Mutating a nanobody against a bacterial ArsR-type protein

The surface this nanobody covers is mostly helical, a patch of alanine, valine and leucine side chains alongside aspartates and arginines. It belongs to the target, a bacterial HTH arsR-type domain-containing protein.

Target sequence: MRAFDVLGDPVRRRILELLAEGERTSGAVTEVITAEFGISQPAVSQHLRVLRDTGFATVRAEGTRRLYAVDAAPLREVDAWLDRFRTR

Starting nanobody: QVQLQESGGGLVQAGGSLRLSCAASGRSLSRYAFGWFRQAPGKEREFVATIIWSTGSTYYTDSVKGRFTISRDNAKNTVYLQMNSLKPDDTAVYYCAAKFSFLVTVNNERLYIYWGQGTQVTVSS

A model of the two together, with the target as the first chain:
């Protein structure tokens, strides 16, 4: 359950909440996450890479900036898993 | 998971009313919030309204407040958009969409994971 592994990490959940509010640069994400969790900039960058590689985030270039945006499509895996526990 | 089917679109004169329906088929509708988005020709799709299925709480974009009402009928598994005082600017394809209700942000279309096919609303002057 790749989506569950991603969402099991509280740092990644917080990043997704920030991106849900709107697109952000990696620097803007890093600033919030390092302040809230006390982790390093490379650690935040690794979380962003995991989110991008798993489809939870997309990135686009805008001039010299990279803008991250949330993509909820991987949540379909979670939804399908929850349906297996539904009786009607 | 849920599948969505819109209906109720059509041609109406300015000042008129239409009610759109979104039939939801699937399990545990209480898991979702349901939204209406619209896309006019040549424009980006924009948020119109959302209802949280379990609580009935509603949210609207400013341009439709006071004119549009989103509602749901638990017995029919249907979300409605009542559109009153229609203006030519309301002309668009209207889409029903669903997201997990635990995602607090309602107006970011990227959070909506299920979408209907759209229904055309045309408001003539």
């Amino acid at each position: 359950m790749r989506a569950f592994d991603v969402l099991g990490d509280p740092v990644r959940r917080r990043i997704l909440e920030l991106l849900a509010e709107g697109e952000r640069t990696s620097g803007a994400v890093t600033e919030v996450i390092t302040a809230e969790f006390g982790i390093s900039q490379p650690a935040v960058s690794q979380h962003l890479r995991v989110l991008r590689d798993t489809g939870f985030a997309t990135v686009r270039a805008e001039g010299t900036r990279r803008l991250y945006a949330v993509d909820a499509a991987p949540l379909r895996e979670v939804d399908a898993w929850l349906d297996r526990f539904r009786t009607r | 998971q849920v599948q969505l089917q819109e209906s109720g679109g059509g041609l109406v004169q300015a000042g008129g009313s239409l009610r759109l329906s979104c039939a939801a088929s699937g399990r545990s509708l209480s898991r979702y919030a349901f939204g209406w988005f619209r896309q006019a020709p040549g424009k980006e799709r924009e948020f119109v309204a959302t209802i949280i299925w379990s609580t009935g709480s509603t949210y609207y974009t400013d341009s439709v407040k006071g004119r549009f009402t989103i509602s749901r009928d638990n017995a029919k598994n249907t979300v409605y958009l009542q559109m009153n005082s229609l203006k030519p600017d309301d002309t668009a394809v209207y889409y029903c969409a669903a997201k997990f209700s635990f995602l607090v942000t309602v107006n970011n279309e990227r959070l909506y994971i299920y979408w209907g096919q759209g229904t055309q609303v045309t408001v003539s002057s």

All structures here are predicted, and every verdict on binding is computed from them rather than measured. Each round mutates the template, meaning the best design so far. Residues are numbered sequentially along each chain, not by an antibody scheme.

1. Would L111N tighten or loosen the grip on the target? Loosen it, the prediction says. In the binder's CDR3, Leu111 rests against the target's Ala20 and Val70, whereas asparagine only grazes Val70 and Ala72. Nearby loop residues gain contacts, but the binder's Asn108 loses its hydrogen bond to the backbone of Ala20. A polar amide probably suits this nonpolar spot poorly, and leucine stays.

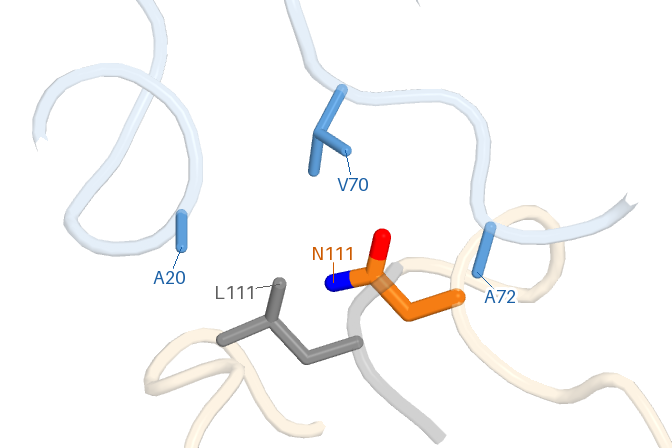
L111N beside target Ala20, Val70 and Ala72, with the old side chain gray, the new one orange and target residues blue. Throughout, dashed lines are the polar contacts of just the one model drawn; only those that persist from model to model count as bonds in the text.

2. Does Y114K leave affinity intact? No, predicted affinity drops. Tyr114 of CDR3 lies against the target's Arg76 and Asp79 and hydrogen-bonds to the latter. Lysine could in principle pair with that aspartate, yet it hardly reaches it. A flexible charge seems a poor substitute for the ring and its hydroxyl, so tyrosine is retained.

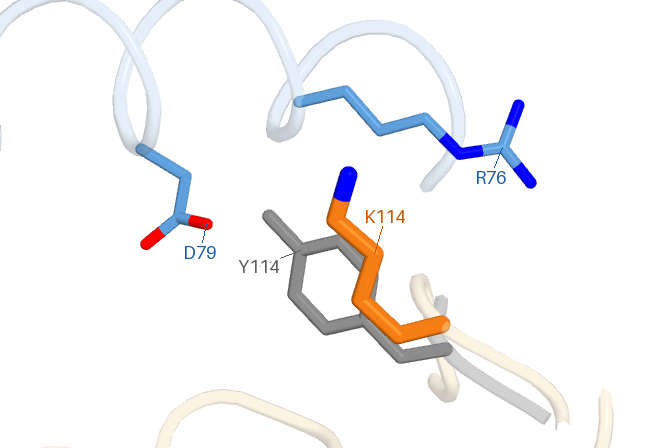
Y114K with target Arg76 and Asp79.

3. Does F102L improve recognition of the target? No, modelled recognition is about the same. Neither side chain makes a steady target contact at this CDR3 position, which may be why the swap matters little. The template is unchanged.

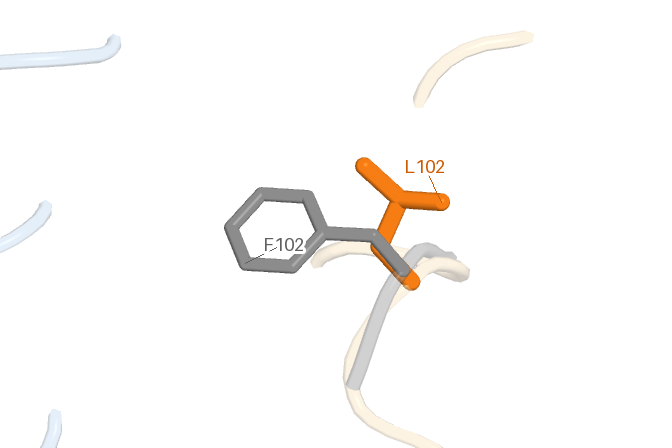
F102L, with no target residue near enough to draw.

4. Weaker or stronger: the binder with R110L? Neither, as computed. Arg110 of CDR3 leans on the target's Ala69 and Val70 and shares a backbone hydrogen bond with Ala72. Leucine merely brushes that stretch, suggesting that these contacts add little overall. Arginine remains.

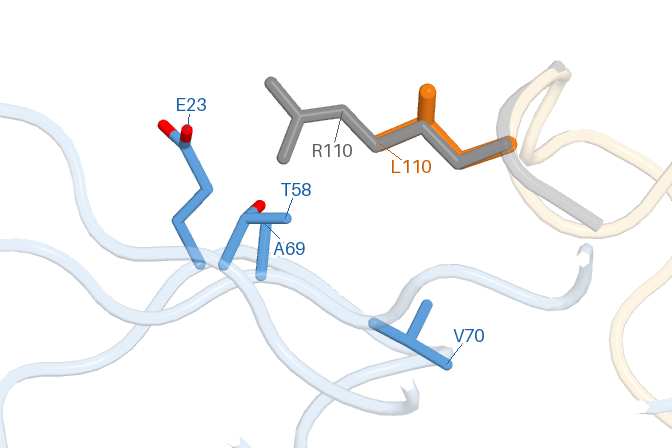
R110L with target Glu23, Thr58, Ala69 and Val70.

5. Is the version with R31H, Y32H, F100I and T105L a better binder than the template? No, it is predicted to be far poorer and is set aside. In the template, Arg31 forms salt bridges with the target's Asp79 and Asp83, Tyr32 hydrogen-bonds to Asp79, and Phe100 covers target Leu75 and Asp79. The binder's Thr105 makes only glancing contact. The variant cannot be placed reliably, so its contacts are unknown. Disturbing several partners of Asp79 at once may be the cause, but no single mutation can be blamed.

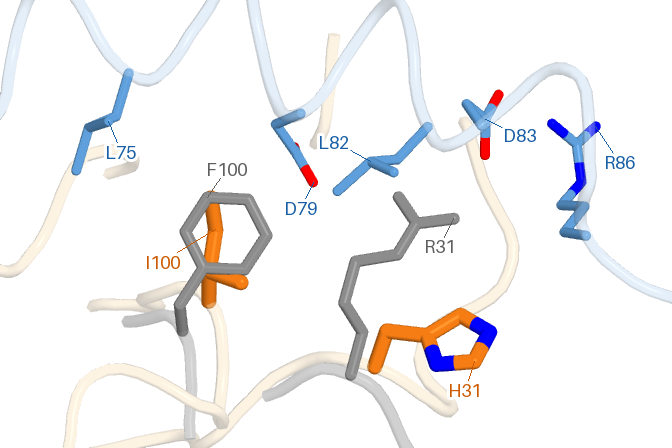
R31H and F100I with target Leu75, Asp79, Leu82, Asp83 and Arg86.

6. Would R31W, F100Y, T105N and I113W together tighten or loosen the grip? Loosen it greatly, by prediction, and the template stands. No dependable bound arrangement emerges. Tryptophan cannot reproduce the salt bridges of the binder's Arg31, and it may be too bulky where Ile113 fits against the target's Ala72, Leu75 and Arg76. The four effects cannot be separated.

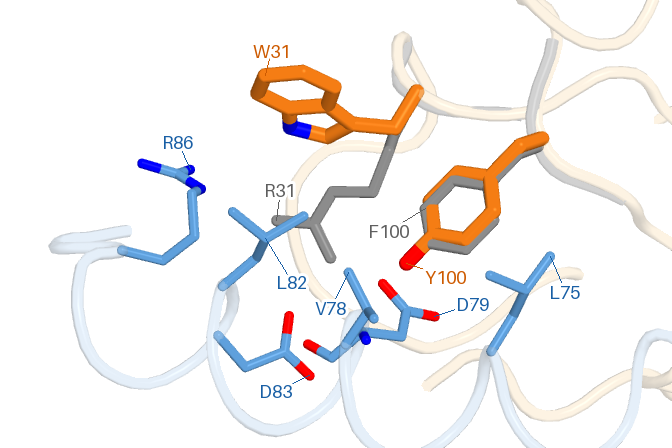
F100Y and R31W laid onto the template's pose, with target Leu75, Val78, Asp79, Leu82, Asp83 and Arg86.

7. Does L103F improve recognition of the target? Yes, predicted recognition improves. Leu103 in CDR3 only skims the target's Leu75, while phenylalanine settles against both Leu75 and Ala20. The larger ring appears to span nonpolar surface on two helices. This variant becomes the template.

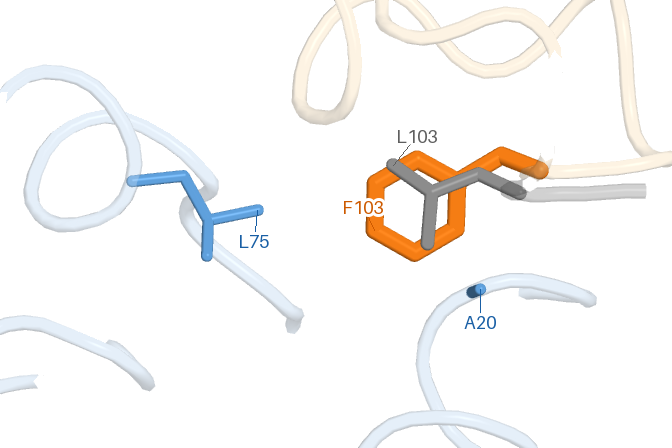
L103F with target Ala20 and Leu75.

8. Weaker or stronger: the binder with I52Y, F100L, V104T and T105V? Stronger, as modelled, and all four are carried forward. In CDR3, Val105 sits against the target's Ala20 and Glu21, which threonine scarcely reaches. Leu100 keeps phenylalanine's contact with target Leu75 but not with Asp79. Binder positions 52, in CDR2, and 104 have no stable contact before or after. Trading a hydroxyl for a methyl at 105 plausibly helps beside an alanine, though no variant isolates that change.

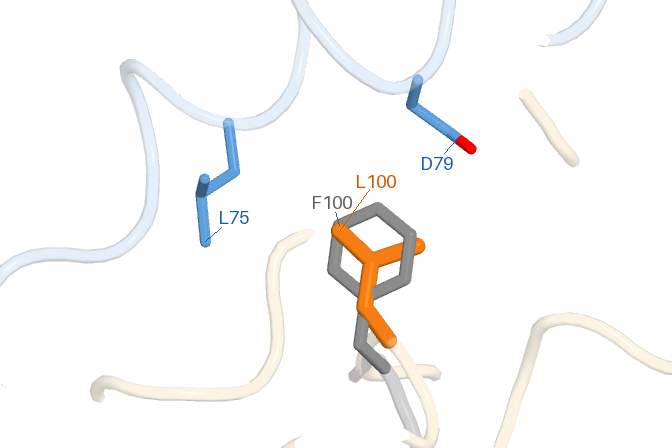
F100L with target Leu75 and Asp79.

9. Does Y114A leave affinity intact? No, computed affinity falls sharply. Alanine gives up the tyrosine's contacts with the target's Arg76 and Asp79, including the hydrogen bond. The binder's Gln1 and Arg27 also lose hydrogen bonds, to target Asp79 and Asp83 respectively. Tyr114 may therefore help seat this whole side of the nanobody, and it stays.

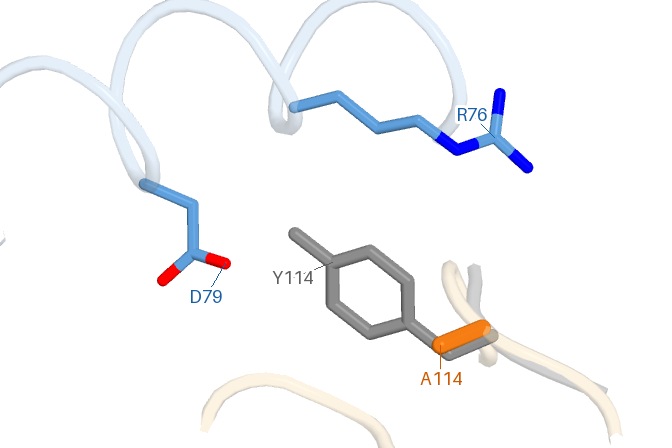
Y114A with target Arg76 and Asp79.

10. Is the S101L version a better binder than the template? Yes, it is predicted to be better, and it takes over as the template. Neither serine nor leucine at this CDR3 position holds a target contact, so direct interaction does not explain the gain. However, the binder's Leu100 now meets target Asp79, and its Phe103 reaches target Leu16, hinting at a better-seated loop.

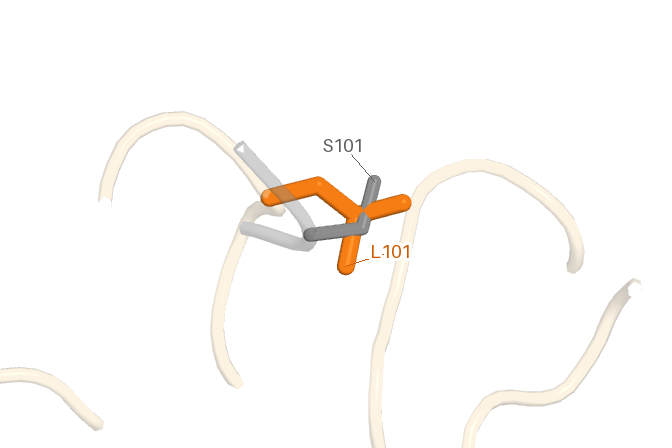
S101L, with no target residue close enough to show.

11. Would F102S tighten or loosen the grip? Likely neither, according to the prediction. In this template the binder's Phe102 lies against target Arg13. Serine loses that contact and just grazes target Leu75, while the binder's Phe103 picks up target Glu17. The ring at 102 seems dispensable, but the mutation is not adopted.

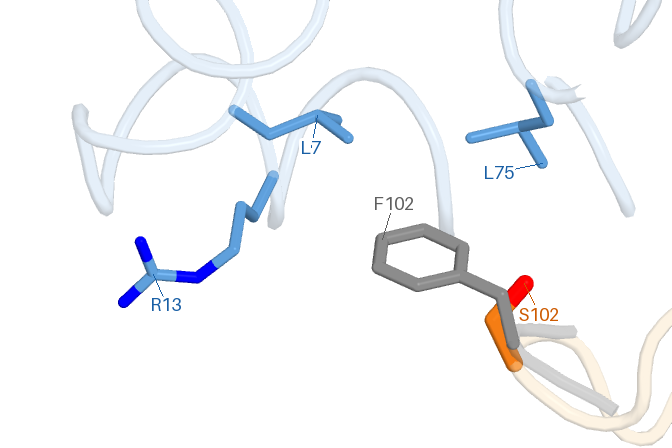
F102S with target Leu7, Arg13 and Leu75.

12. Does R110W leave affinity intact? Yes, expected affinity is much the same. Tryptophan rests on the target's Asp71 instead of Ala69 and Val70, and preserves the backbone hydrogen bond with Ala72. As with leucine earlier, the arginine's charge appears unnecessary. The template does not change.

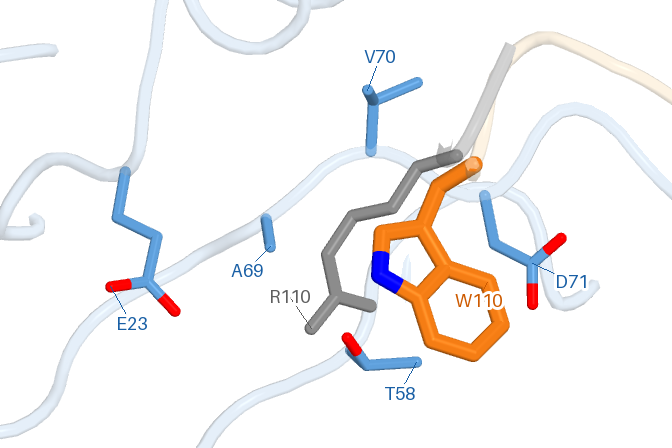
R110W with target Glu23, Thr58, Ala69, Val70 and Asp71.

13. Does R27Y improve recognition of the target? No, predicted recognition is essentially unaffected. Arg27 of CDR1 contacts the target's Asp83 and hydrogen-bonds to its backbone, whereas tyrosine lies against the target's Arg86 and Arg88. One set of contacts may offset the other, and Arg27 is kept.

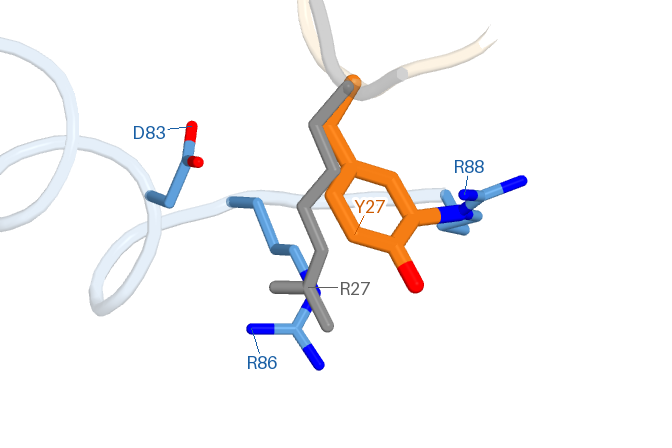
R27Y with target Asp83, Arg86 and Arg88.

14. Weaker or stronger: the binder with R31K, L100Y, F102I and R110P? Far weaker, by prediction, and none is kept. The variant has no trustworthy placement, leaving only the old contacts as a guide. Lysine retains the charge of Arg31 but may not bridge the target's Asp79 and Asp83 as well. Tyrosine adds bulk beside target Leu75, isoleucine replaces the ring on target Arg13, and proline constrains the backbone next to target Ala72. Which of these matters most is unresolved.

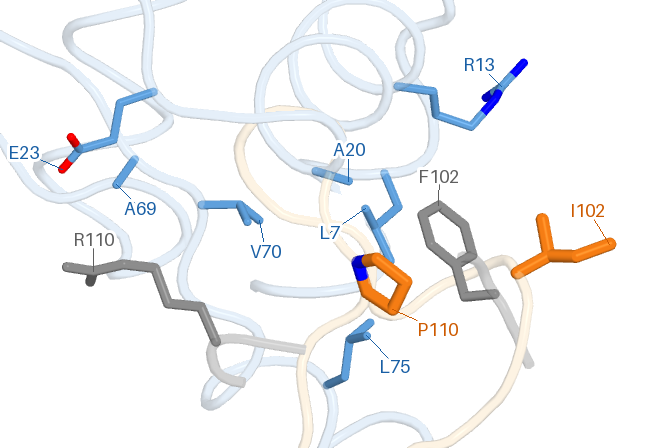
R110P and F102I laid onto the template's pose, with target Leu7, Arg13, Ala20, Glu23, Ala69, Val70 and Leu75.

15. Is the L100K version a better binder than the template? No, it is modelled as poorer. Lysine keeps leucine's contacts with the target's Leu75 and Asp79 and even adds a salt bridge to Asp79. Yet the binder's Arg31 loses its hydrogen bond to that aspartate's backbone, and Gln1 loses its packing against target Asp79 and Ala80. The new charge may disturb an already well-served aspartate, or be costly to bury beside Leu75. Leucine stays.

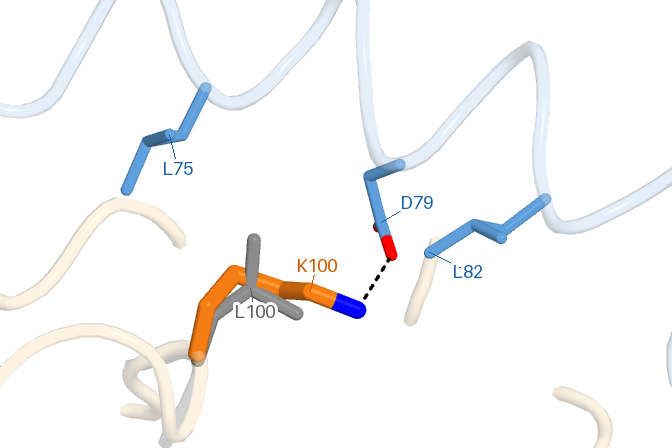
L100K with target Leu75, Asp79 and Leu82.

16. Would Y114Q tighten or loosen the grip? Loosen it, as computed. Glutamine can form hydrogen bonds, but it misses the one tyrosine makes to target Asp79 and only brushes target Arg76. Together with lysine and alanine, this suggests that the position depends on tyrosine's reach and flat surface. The template is retained.

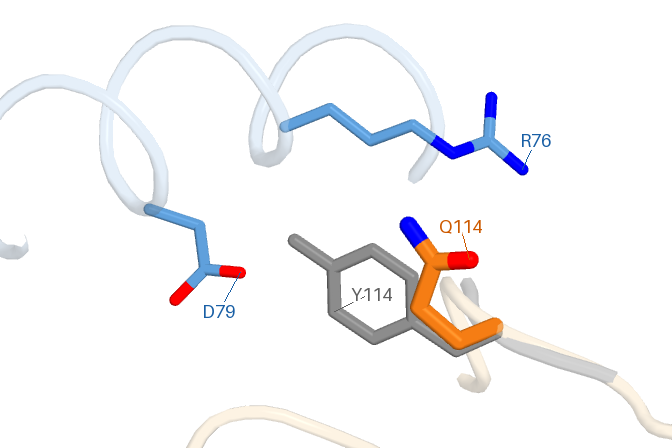
Y114Q with target Arg76 and Asp79.

17. Do S28M, L100Q, F103I and L111F leave affinity intact? No, predicted affinity drops steeply, and the variant is discarded. Its position on the target is too uncertain to read. In the template, Ser28 of CDR1 has no steady contact, while Leu100, Phe103 and Leu111 together cover the target's Leu16, Ala20, Val70 and Leu75. Altering polarity and shape across that cluster probably spoils the fit, though each mutation's share is unknown.

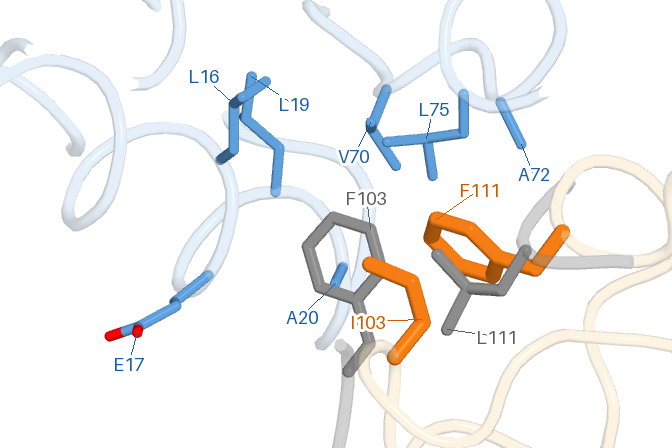
F103I and L111F with target Leu16, Glu17, Leu19, Ala20, Val70, Ala72 and Leu75.

The best design overall is the template from round 10, carrying I52Y, F100L, S101L, L103F, V104T and T105V. It is predicted to bind far better than the starting nanobody, with a confidently modelled interface.

Final nanobody: QVQLQESGGGLVQAGGSLRLSCAASGRSLSRYAFGWFRQAPGKEREFVATIYWSTGSTYYTDSVKGRFTISRDNAKNTVYLQMNSLKPDDTAVYYCAAKLLFFTVVNNERLYIYWGQGTQVTVSS

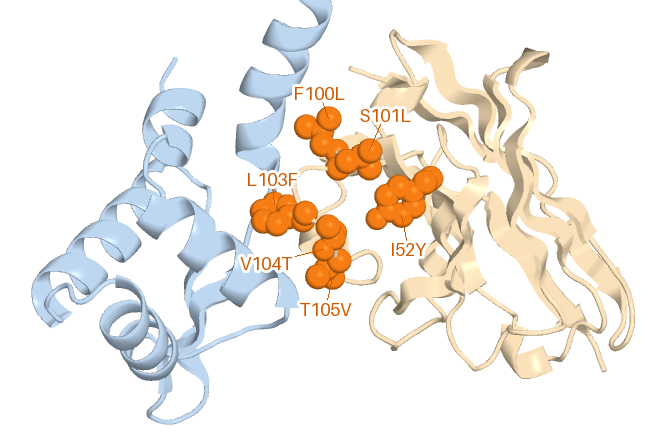
The whole final complex, with the target pale blue, the binder pale orange and side chains that differ from the start as orange spheres.

What does this target want from a binder? Over its Leu16, Ala20, Val70, Ala72 and Leu75, the predictions favor nonpolar CDR3 side chains. Single mutations support Phe103, Leu111 and Leu100, while the case for Val105 and Ile113 rests on contacts and combined changes. Leu101 is favored too, apparently indirectly.

Around the target's Asp79 and Asp83, the predictions favor keeping the binder's polar network. Tyr114 has the clearest support, and it is joined by Gln1, Tyr32 and the salt bridges of Arg31, none of which is tested alone. Binder positions 27, 102 and 110 tolerate the single replacements tried.

The predictions argue against replacing Tyr114 with a small or flexible side chain, putting a polar amide at 111, placing lysine at 100 for the sake of a salt bridge, or changing several well-seated contact residues at once.